Side-chain replacements in a minibinder against YhfK

The surface that the binder covers on YhfK, a putative bacterial sugar epimerase, is largely helical. A nonpolar patch of leucine, isoleucine, valine and phenylalanine runs into a charged edge, where a lysine adjoins an aspartate. All structures and binding effects described here are computed, and none is measured.

Target sequence: MRVLVIGANGRTGGLCIKRLAESDHQPVAMIRRPEQQIAFTEAGIPTVRGDLEHPIDEAVQGCDAVIFAAGSGGNTGKDKTVLIDHLGGIRAAVAAATNGVKRFLMLSSMNSTPTAQTPIKHYHRAKAAADDFLMNMDQVLDEPLDWTIVAPGRLNDDESTGFVEIRSEITGSGSTSRAHTADVLVACLDLPNTVGKRFAVIDGAQPMNEALADI

Starting binder, 67 residues: MDDEFFSKFTKEAKQIMIKLIKDILADLIEEFIKKAKEEGGASEEEVEDFLRNAKRILDVIEEIKNS

Co-folded model of the target and the binder:
Amino acid sequence: MRVLVIGANGRTGGLCIKRLAESDHQPVAMIRRPEQQIAFTEAGIPTVRGDLEHPIDEAVQGCDAVIFAAGSGGNTGKDKTVLIDHLGGIRAAVAAATNGVKRFLMLSSMNSTPTAQTPIKHYHRAKAAADDFLMNMDQVLDEPLDWTIVAPGRLNDDESTGFVEIRSEITGSGSTSRAHTADVLVACLDLPNTVGKRFAVIDGAQPMNEALADI
Amino acid sequence: MDDEFFSKFTKEAKQIMIKLIKDILADLIEEFIKKAKEEGGASEEEVEDFLRNAKRILDVIEEIKNS
């Protein structure tokens, strides 16, 4: 598949690019500023210009899938929570659906519920709103997506272990690496059983391929 | 915002969007007020950042209302 990675300059998004380049898929990095292109071009990765605060229809054209890995995190400005975590996710989903890009992978977060009371509740509620839109697109648009929502626990920068725990319940505690999360996101592209699924991921005892096959 | 994006949504979907965005703006304002009341107050940079962020959020709310 030709896969647009939104948030390609982020830590998880960059790892998605790397994993896609090592696979039978072809990554395309969405970049906002021209200077971001240099590192991708040197790595042989195609780029396209796009900004989640504006229409991204041109960026999604010709792609078979989107990985949405953009995020402001819980400790950034609330304008970015609105524009990226909430509305950015929705805009990306709409652009994919209206331009014939059917496969859509959302990087969400554990504890992303509409009524979250966590220390970063505004972030969790914003992600929940984007998740809820994606899961209910047929009530807003006539063109639903083949979506998957991956909700990792607390992210760290450790290497991937290859072993996970997957939960249908997205509230709770636990952690995993950004590398592990990128591995899960890319693996879902080849796993039709993950279509229409939202699940939490933390480090665990089950091989990733077996855990993903069972959802 | 510079497009027809919000016109694609029902009035009810827009109202849900606005409610969450207003809650986020309220949190931004409350955090700034708390910062301004601390000893030493808010720096010039902190005031400018607050005003810029609040303006961006208010512009989004207005765009949804006018779509």
């Amino acid at each position: 598949m030709r896969v647009l990675v939104i948030g390609a300059n982020g830590r998880t998004g960059g790892l998605c690019i790397k994993r896609l380049a090592e696979s039978d898929h072809q990554p395309v990095a969405m970049i906002r500023r021209p200077e971001q292109q240099i590192a991708f071009t040197e790595a042989g990765i195609p780029t396209v210009r796009g900004d989640l605060e504006h229409p991204i229809d041109e960026a999604v054209q010709g792609c078979d899938a989107v990985i949405f890995a953009a995020g402001s995190g819980g400790n950034t400005g609330k304008d970015k929570t609105v524009l990226i975590d909430h509305l950015g996710g929705i805009r990306a989903a709409v652009a994919a659906a209206t331009n014939g890009v059917k496969r859509f992978l959302m990087l969400s977060s554990m504890n992303s519920t509409p009524t979250a009371q966590t220390p970063i509740k505004h972030y969790h509620r914003a992600k929940a709103a984007a998740d809820d839109f994606l899961m209910n697109m047929d009530q807003v648009l006539d063109e639903p997506l083949d979506w998957t929502i991956v909700a990792p626990g607390r992210l760290n920068d450790d290497e991937s272990t290859g072993f996970v725990e997957i939960r249908s319940e997205i509230t709770g505690s636990g952690s995993t690496s950004r590398a592990h999360t990128a591995d899960v996101l890319v693996a879902c592209l080849d796993l039709p059983n993950t279509v229409g699924k939202r699940f939490a991921v933390i480090d665990g005892a089950q091989p990733m391929n077996e855990a993903l096959a069972d959802i | 915002m510079d497009d027809e994006f919000f016109s694609k949504f029902t009035k009810e979907a827009k109202q849900i969007m606005i409610k969450l965005i207003k809650d986020i703006l309220a949190d931004l304002i409350e955090e700034f007020i708390k910062k301004a009341k601390e000893e030493g107050g808010a720096s010039e940079e902190e005031v400018e950042d607050f005003l810029r962020n609040a303006k961006r959020i208010l512009d989004v709310i207005e765009e949804i209302k006018n779509s």

The binder's N-terminal loop lies over target Leu87, Ile90, Val94 and Phe133. Its first helix runs past target His86 and Val82 to Lys78, and its second faces target Asp79 and Leu83. Each step alters the working design, the best variant up to that point.

1. With tryptophan in place of Phe5 and arginine in place of Asn53, the binder is expected to bind less tightly. On the second helix, Arg53 gains a salt bridge to target Asp79, but the larger ring in the loop loses target Val94, and binder Met17 leaves target His86. This step alone cannot separate the replacements, and neither is kept.

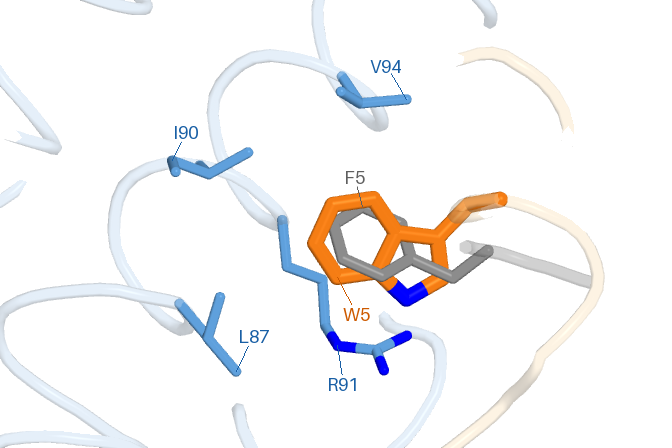
Tryptophan (orange) in place of binder Phe5 (gray), beside target Leu87, Ile90, Arg91 and Val94 (blue). Here and below, any dashes link polar atoms that lie close in one sampled model; the discussion ignores those that don't recur across predictions.

2. Predicted affinity for the variant with isoleucine in place of Lys8 and glutamate in place of Asp27 goes up. In the loop, Ile8 still meets target Val94, now with a wholly nonpolar side chain. On the first helix, the longer Glu27 keeps target Lys78 and adds a hydrogen bond to target His122. Either could account for the gain, and both are carried forward.

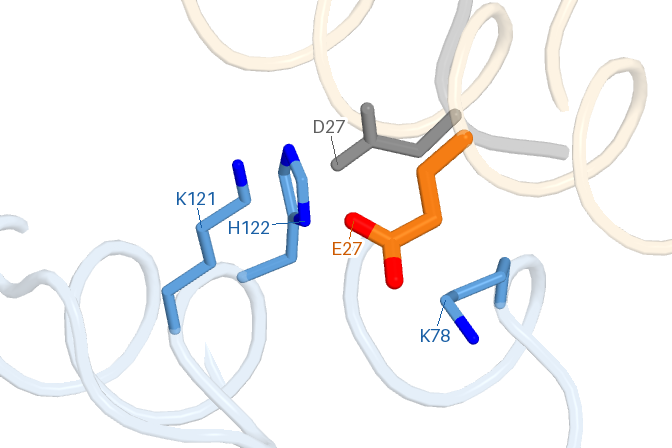
Glutamate in place of binder Asp27, with target Lys78, Lys121 and His122.

3. Computed against the working design, asparagine in place of Asp23 with valine in place of Glu27 is strongly negative for binding. Previously, Asp23 only grazes target His122, while Glu27 hydrogen-bonds to it. The variant cannot be placed reliably on the target, so it is only an inference that removing acids near target Lys78 and Lys121 does the harm.

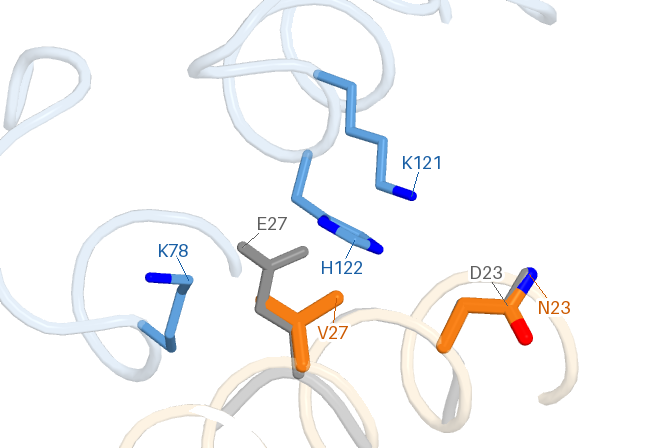
Valine in place of binder Glu27 and asparagine in place of Asp23, overlaid on the earlier pose near target Lys78, Lys121 and His122.

4. Introducing lysine in place of Arg56 and isoleucine in place of Val60 into the second helix sharply lowers predicted affinity. Arg56 forms salt bridges with target Glu53 and Asp79, whereas lysine keeps only the latter and lies near the like-charged target Lys80. Ile60 adds target Val82, but binder Ile57 loses it. Arginine's broad charged group may suit this site better, though its effect is not isolated.

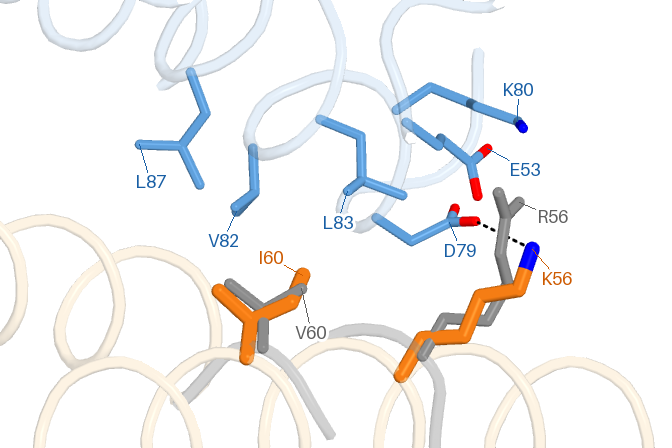
Lysine in place of binder Arg56 and isoleucine in place of Val60, with target Glu53, Asp79, Lys80, Val82 and Leu83.

5. For leucine in place of Phe6 and glutamate in place of Ile24, the modelled verdict is much weaker binding. No dependable binding geometry emerges. In the working design, Phe6 covers target Leu87, and Ile24 sits among target Lys78, Val82 and His122. Burying a charge there is plausibly costly, although the smaller loop residue may contribute.

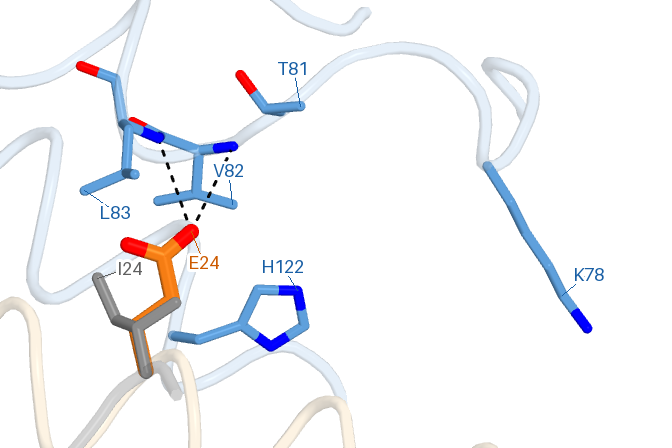
Glutamate in place of binder Ile24, with target Lys78, Val82 and His122.

6. As for tyrosine in place of Met17, the binder is predicted to end up binding far worse. This first-helix methionine rests against target His86, and the variant's placement is uncertain. A rigid, bulky ring probably fits poorly where a flexible chain can adapt.

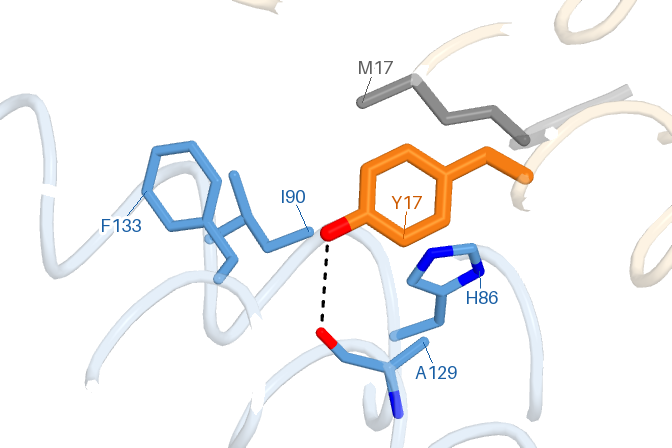
Tyrosine in place of binder Met17, with target His86, Ile90, Ala129 and Phe133.

7. With tyrosine in place of Leu20, the binder is expected to bind less tightly. From the first helix, leucine touches target His86 and Arg125. Tyrosine trades the latter for target Pro114 and Ala129 and a hydrogen bond to target Asp132, while neighbouring contacts rearrange. These changes do not clearly explain the decline, but they show that a new hydrogen bond guarantees no gain.

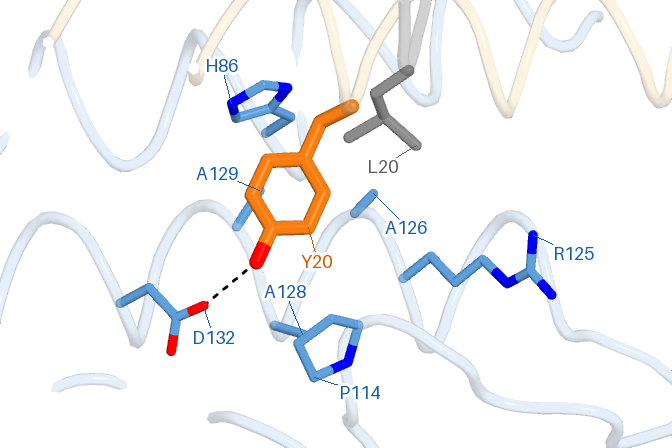
Tyrosine in place of binder Leu20, with target His86, Pro114, Arg125, Ala129 and Asp132.

8. Predicted affinity for the variant with histidine in place of Glu27 falls steeply, and its contacts cannot be assigned with confidence. Histidine lacks the negative charge that glutamate presents to target Lys78 and His122. Together with step 3, this suggests that the site prefers an acid.

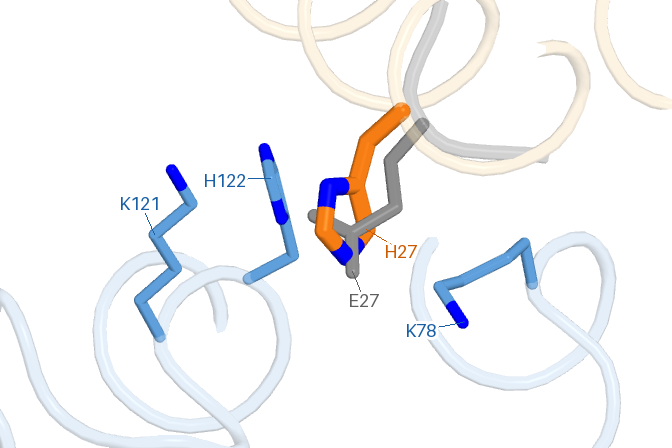
Histidine in place of binder Glu27, overlaid on the earlier pose near target Lys78, Lys121 and His122.

9. Computed against the working design, tyrosine in place of Phe5 with leucine in place of Ile24 is strongly unfavourable for binding, and yields no trustworthy complex. Tyrosine brings a hydroxyl to a ring that lies against target Ile90, Arg91 and Val94, while leucine changes the branching beside target Val82. Either modest change might upset a close fit.

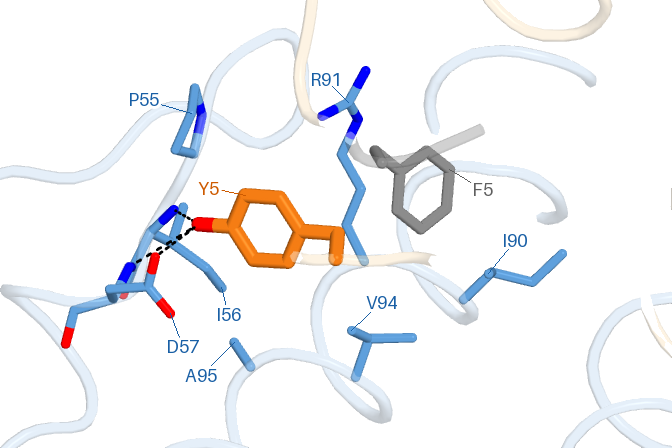
Tyrosine in place of binder Phe5, with target Pro55, Ile90, Arg91 and Val94.

10. Introducing tryptophan in place of Ile57 greatly lowers the binder's modelled affinity. This second-helix isoleucine nestles against target Lys78, Asp79 and Val82. The variant has no well-defined position on the target, and the likely reason is that an indole ring is too large for the space.

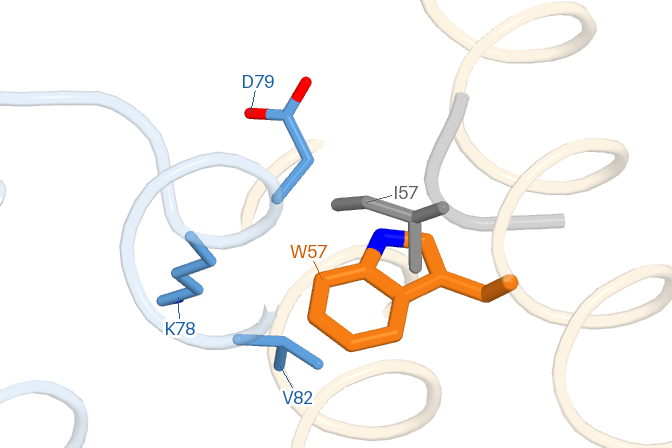
Tryptophan in place of binder Ile57, with target Lys78, Asp79 and Val82.

11. For leucine in place of Phe5 and aspartate in place of Glu31, the predicted verdict is improved binding. Leu5 keeps target Arg91 and Val94 but gives up Ile90, and Asp31 preserves the first helix's salt bridge to target Lys78. Elsewhere, binder Ile8 gains target Phe133 and binder Arg56 gains target Leu83, though other contacts lapse. The shorter side chains may let the binder settle differently, and both join the working design.

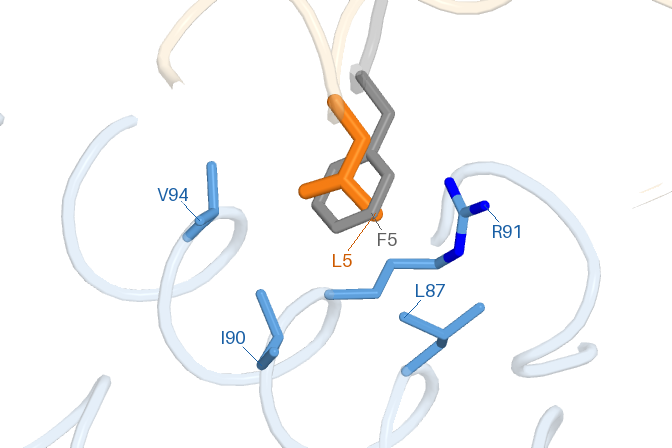
Leucine in place of binder Phe5, with target Leu87, Ile90, Arg91 and Val94.

12. As for serine in place of Arg56, the binder is expected to bind far worse, and its docking becomes uncertain. Arginine pairs with target Glu53 and Asp79 and leans on target Leu83. Short, uncharged serine presumably supplies neither the reach nor the charge.

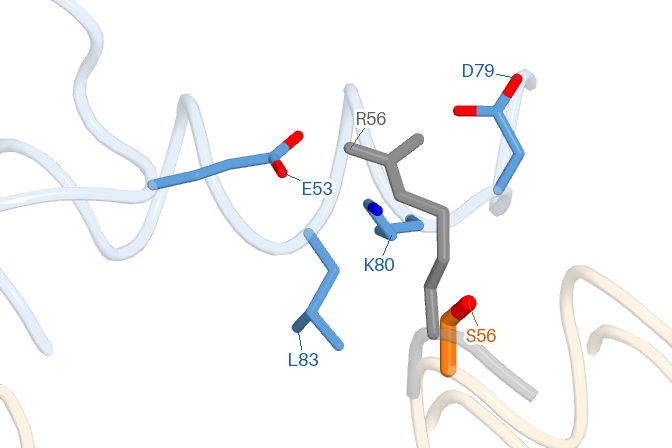
Serine in place of binder Arg56, with target Glu53, Asp79, Lys80 and Leu83.

13. With arginine in place of Asn53, the binder is expected to bind more tightly. Asparagine merely touches target Asp79, whereas arginine forms a salt bridge with it, which binder Arg56 relinquishes. Binder Ile21 gains target Leu87, and binder Leu28 gains target Asp79. The replacement is kept, and it points to tryptophan as the liability in step 1, although the surrounding sequence now differs.

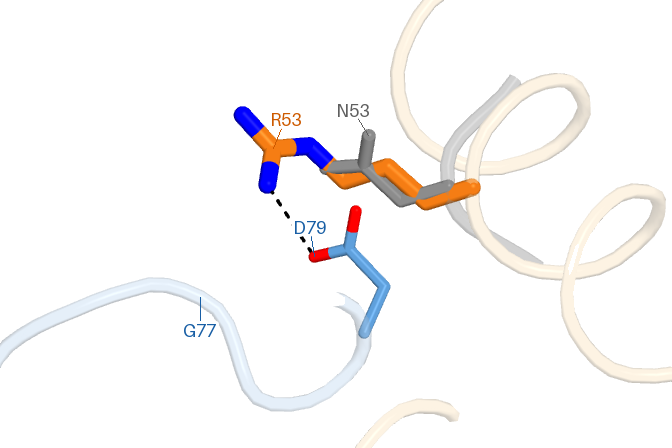
Arginine in place of binder Asn53, with target Gly77 and Asp79.

14. Predicted affinity for the variant with valine in place of Ile8 and glutamate in place of Arg53 drops sharply. Ile8 spans target Val94, Phe133, Val140 and Leu141, of which valine retains only Phe133. The glutamate puts a like charge beside target Asp79, where arginine makes a salt bridge. Lost packing and repulsion may both contribute.

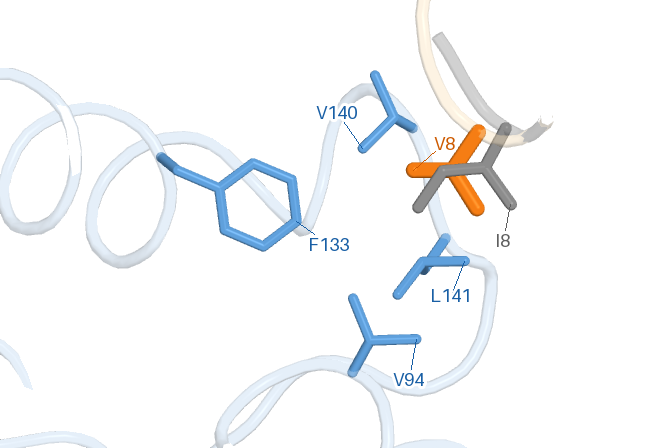
Valine in place of binder Ile8, with target Val94, Phe133, Val140 and Leu141.

15. Computed against the working design, tyrosine in place of Leu28 is roughly neutral for binding. Either side chain lies against target Lys78 and Asp79, so this first-helix position appears to have room for a ring without profiting from it. Leucine stays.

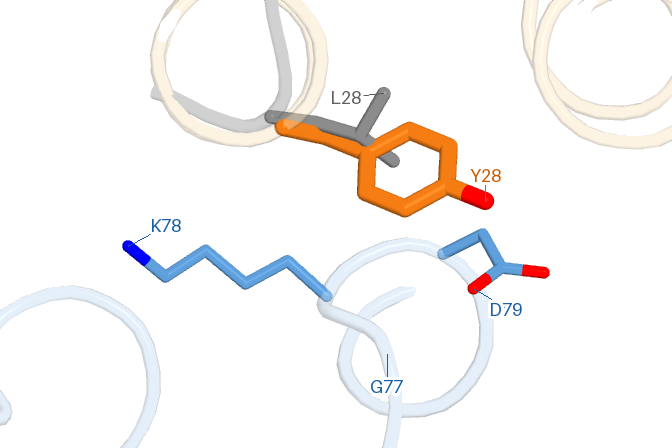
Tyrosine in place of binder Leu28, with target Gly77, Lys78 and Asp79.

16. Introducing leucine in place of Ile24 and lysine in place of Arg56 greatly lowers predicted affinity. Leu24 exchanges target Lys78 for Thr81. Lys56 still pairs with target Glu53, but loses target Leu83 and sits near the positive target Lys80. Each replacement also figures in an earlier steep decline, so both are suspect, though neither is tested alone.

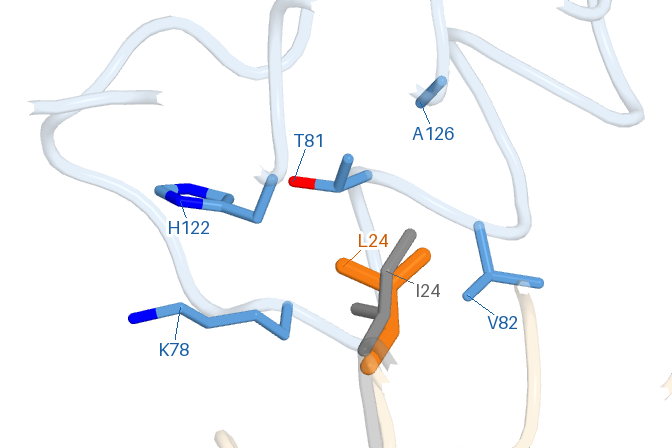
Leucine in place of binder Ile24, with target Lys78, Thr81, Val82 and His122.

17. For glutamate in place of Lys34 and glutamine in place of Arg53, the modelled verdict is about steady binding. Position 34, on the first helix, makes no lasting target contact in either form. Gln53 hydrogen-bonds to the backbone of target Lys78 and Asp79, and binder Arg56 regains its salt bridge to that aspartate, which may offset the one lost. The working design is unchanged.

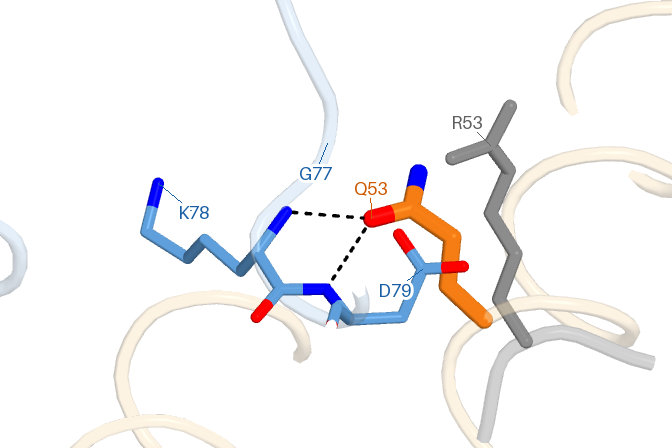
Glutamine in place of binder Arg53, with target Gly77, Lys78 and Asp79.

The best design overall is that of step 13, carrying Leu5, Ile8, Glu27, Asp31 and Arg53. It is predicted to bind far better than the starting binder, through a confidently modelled interface.

Final sequence: MDDELFSIFTKEAKQIMIKLIKDILAELIEDFIKKAKEEGGASEEEVEDFLRRAKRILDVIEEIKNS

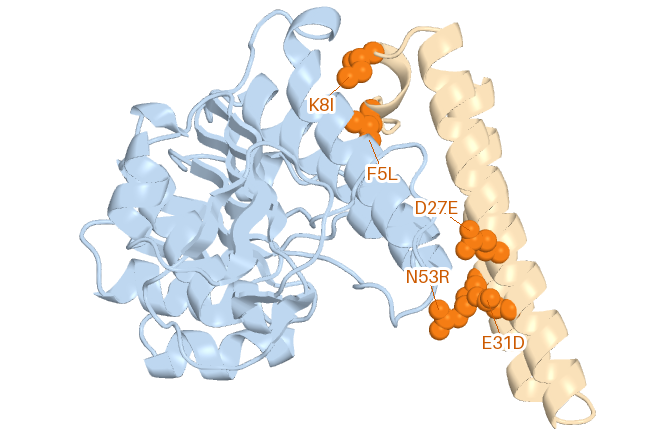
The final complex, with the target pale blue, the binder pale orange and side chains that differ from the start as orange spheres.

Over the target's nonpolar patch, the predictions favour closely sized nonpolar side chains: Leu5, Phe6, Ile8 and Phe9 in the binder's loop, and Leu20, Ile21, Ile24 and Ile57 on its helices. Of these, Phe9 and Ile21 are supported by their contacts alone. Large aromatic rings are disfavoured at binder positions 17, 20 and 57, though tyrosine is tolerated at 28. Paired replacements also argue, less directly, against tryptophan or tyrosine at 5, smaller residues at 6 and 8, and glutamate or leucine at 24.

At the charged edge, the predictions favour acids at binder positions 27 and 31, facing target Lys78, and arginine at 56, reaching target Glu53 and Leu83. Binder position 53 does best with a long side chain able to donate hydrogen bonds around target Asp79, whether arginine or glutamine. The changes to avoid here are removing the acid at 27, giving up arginine at 56 and, probably, setting a negative charge against target Asp79.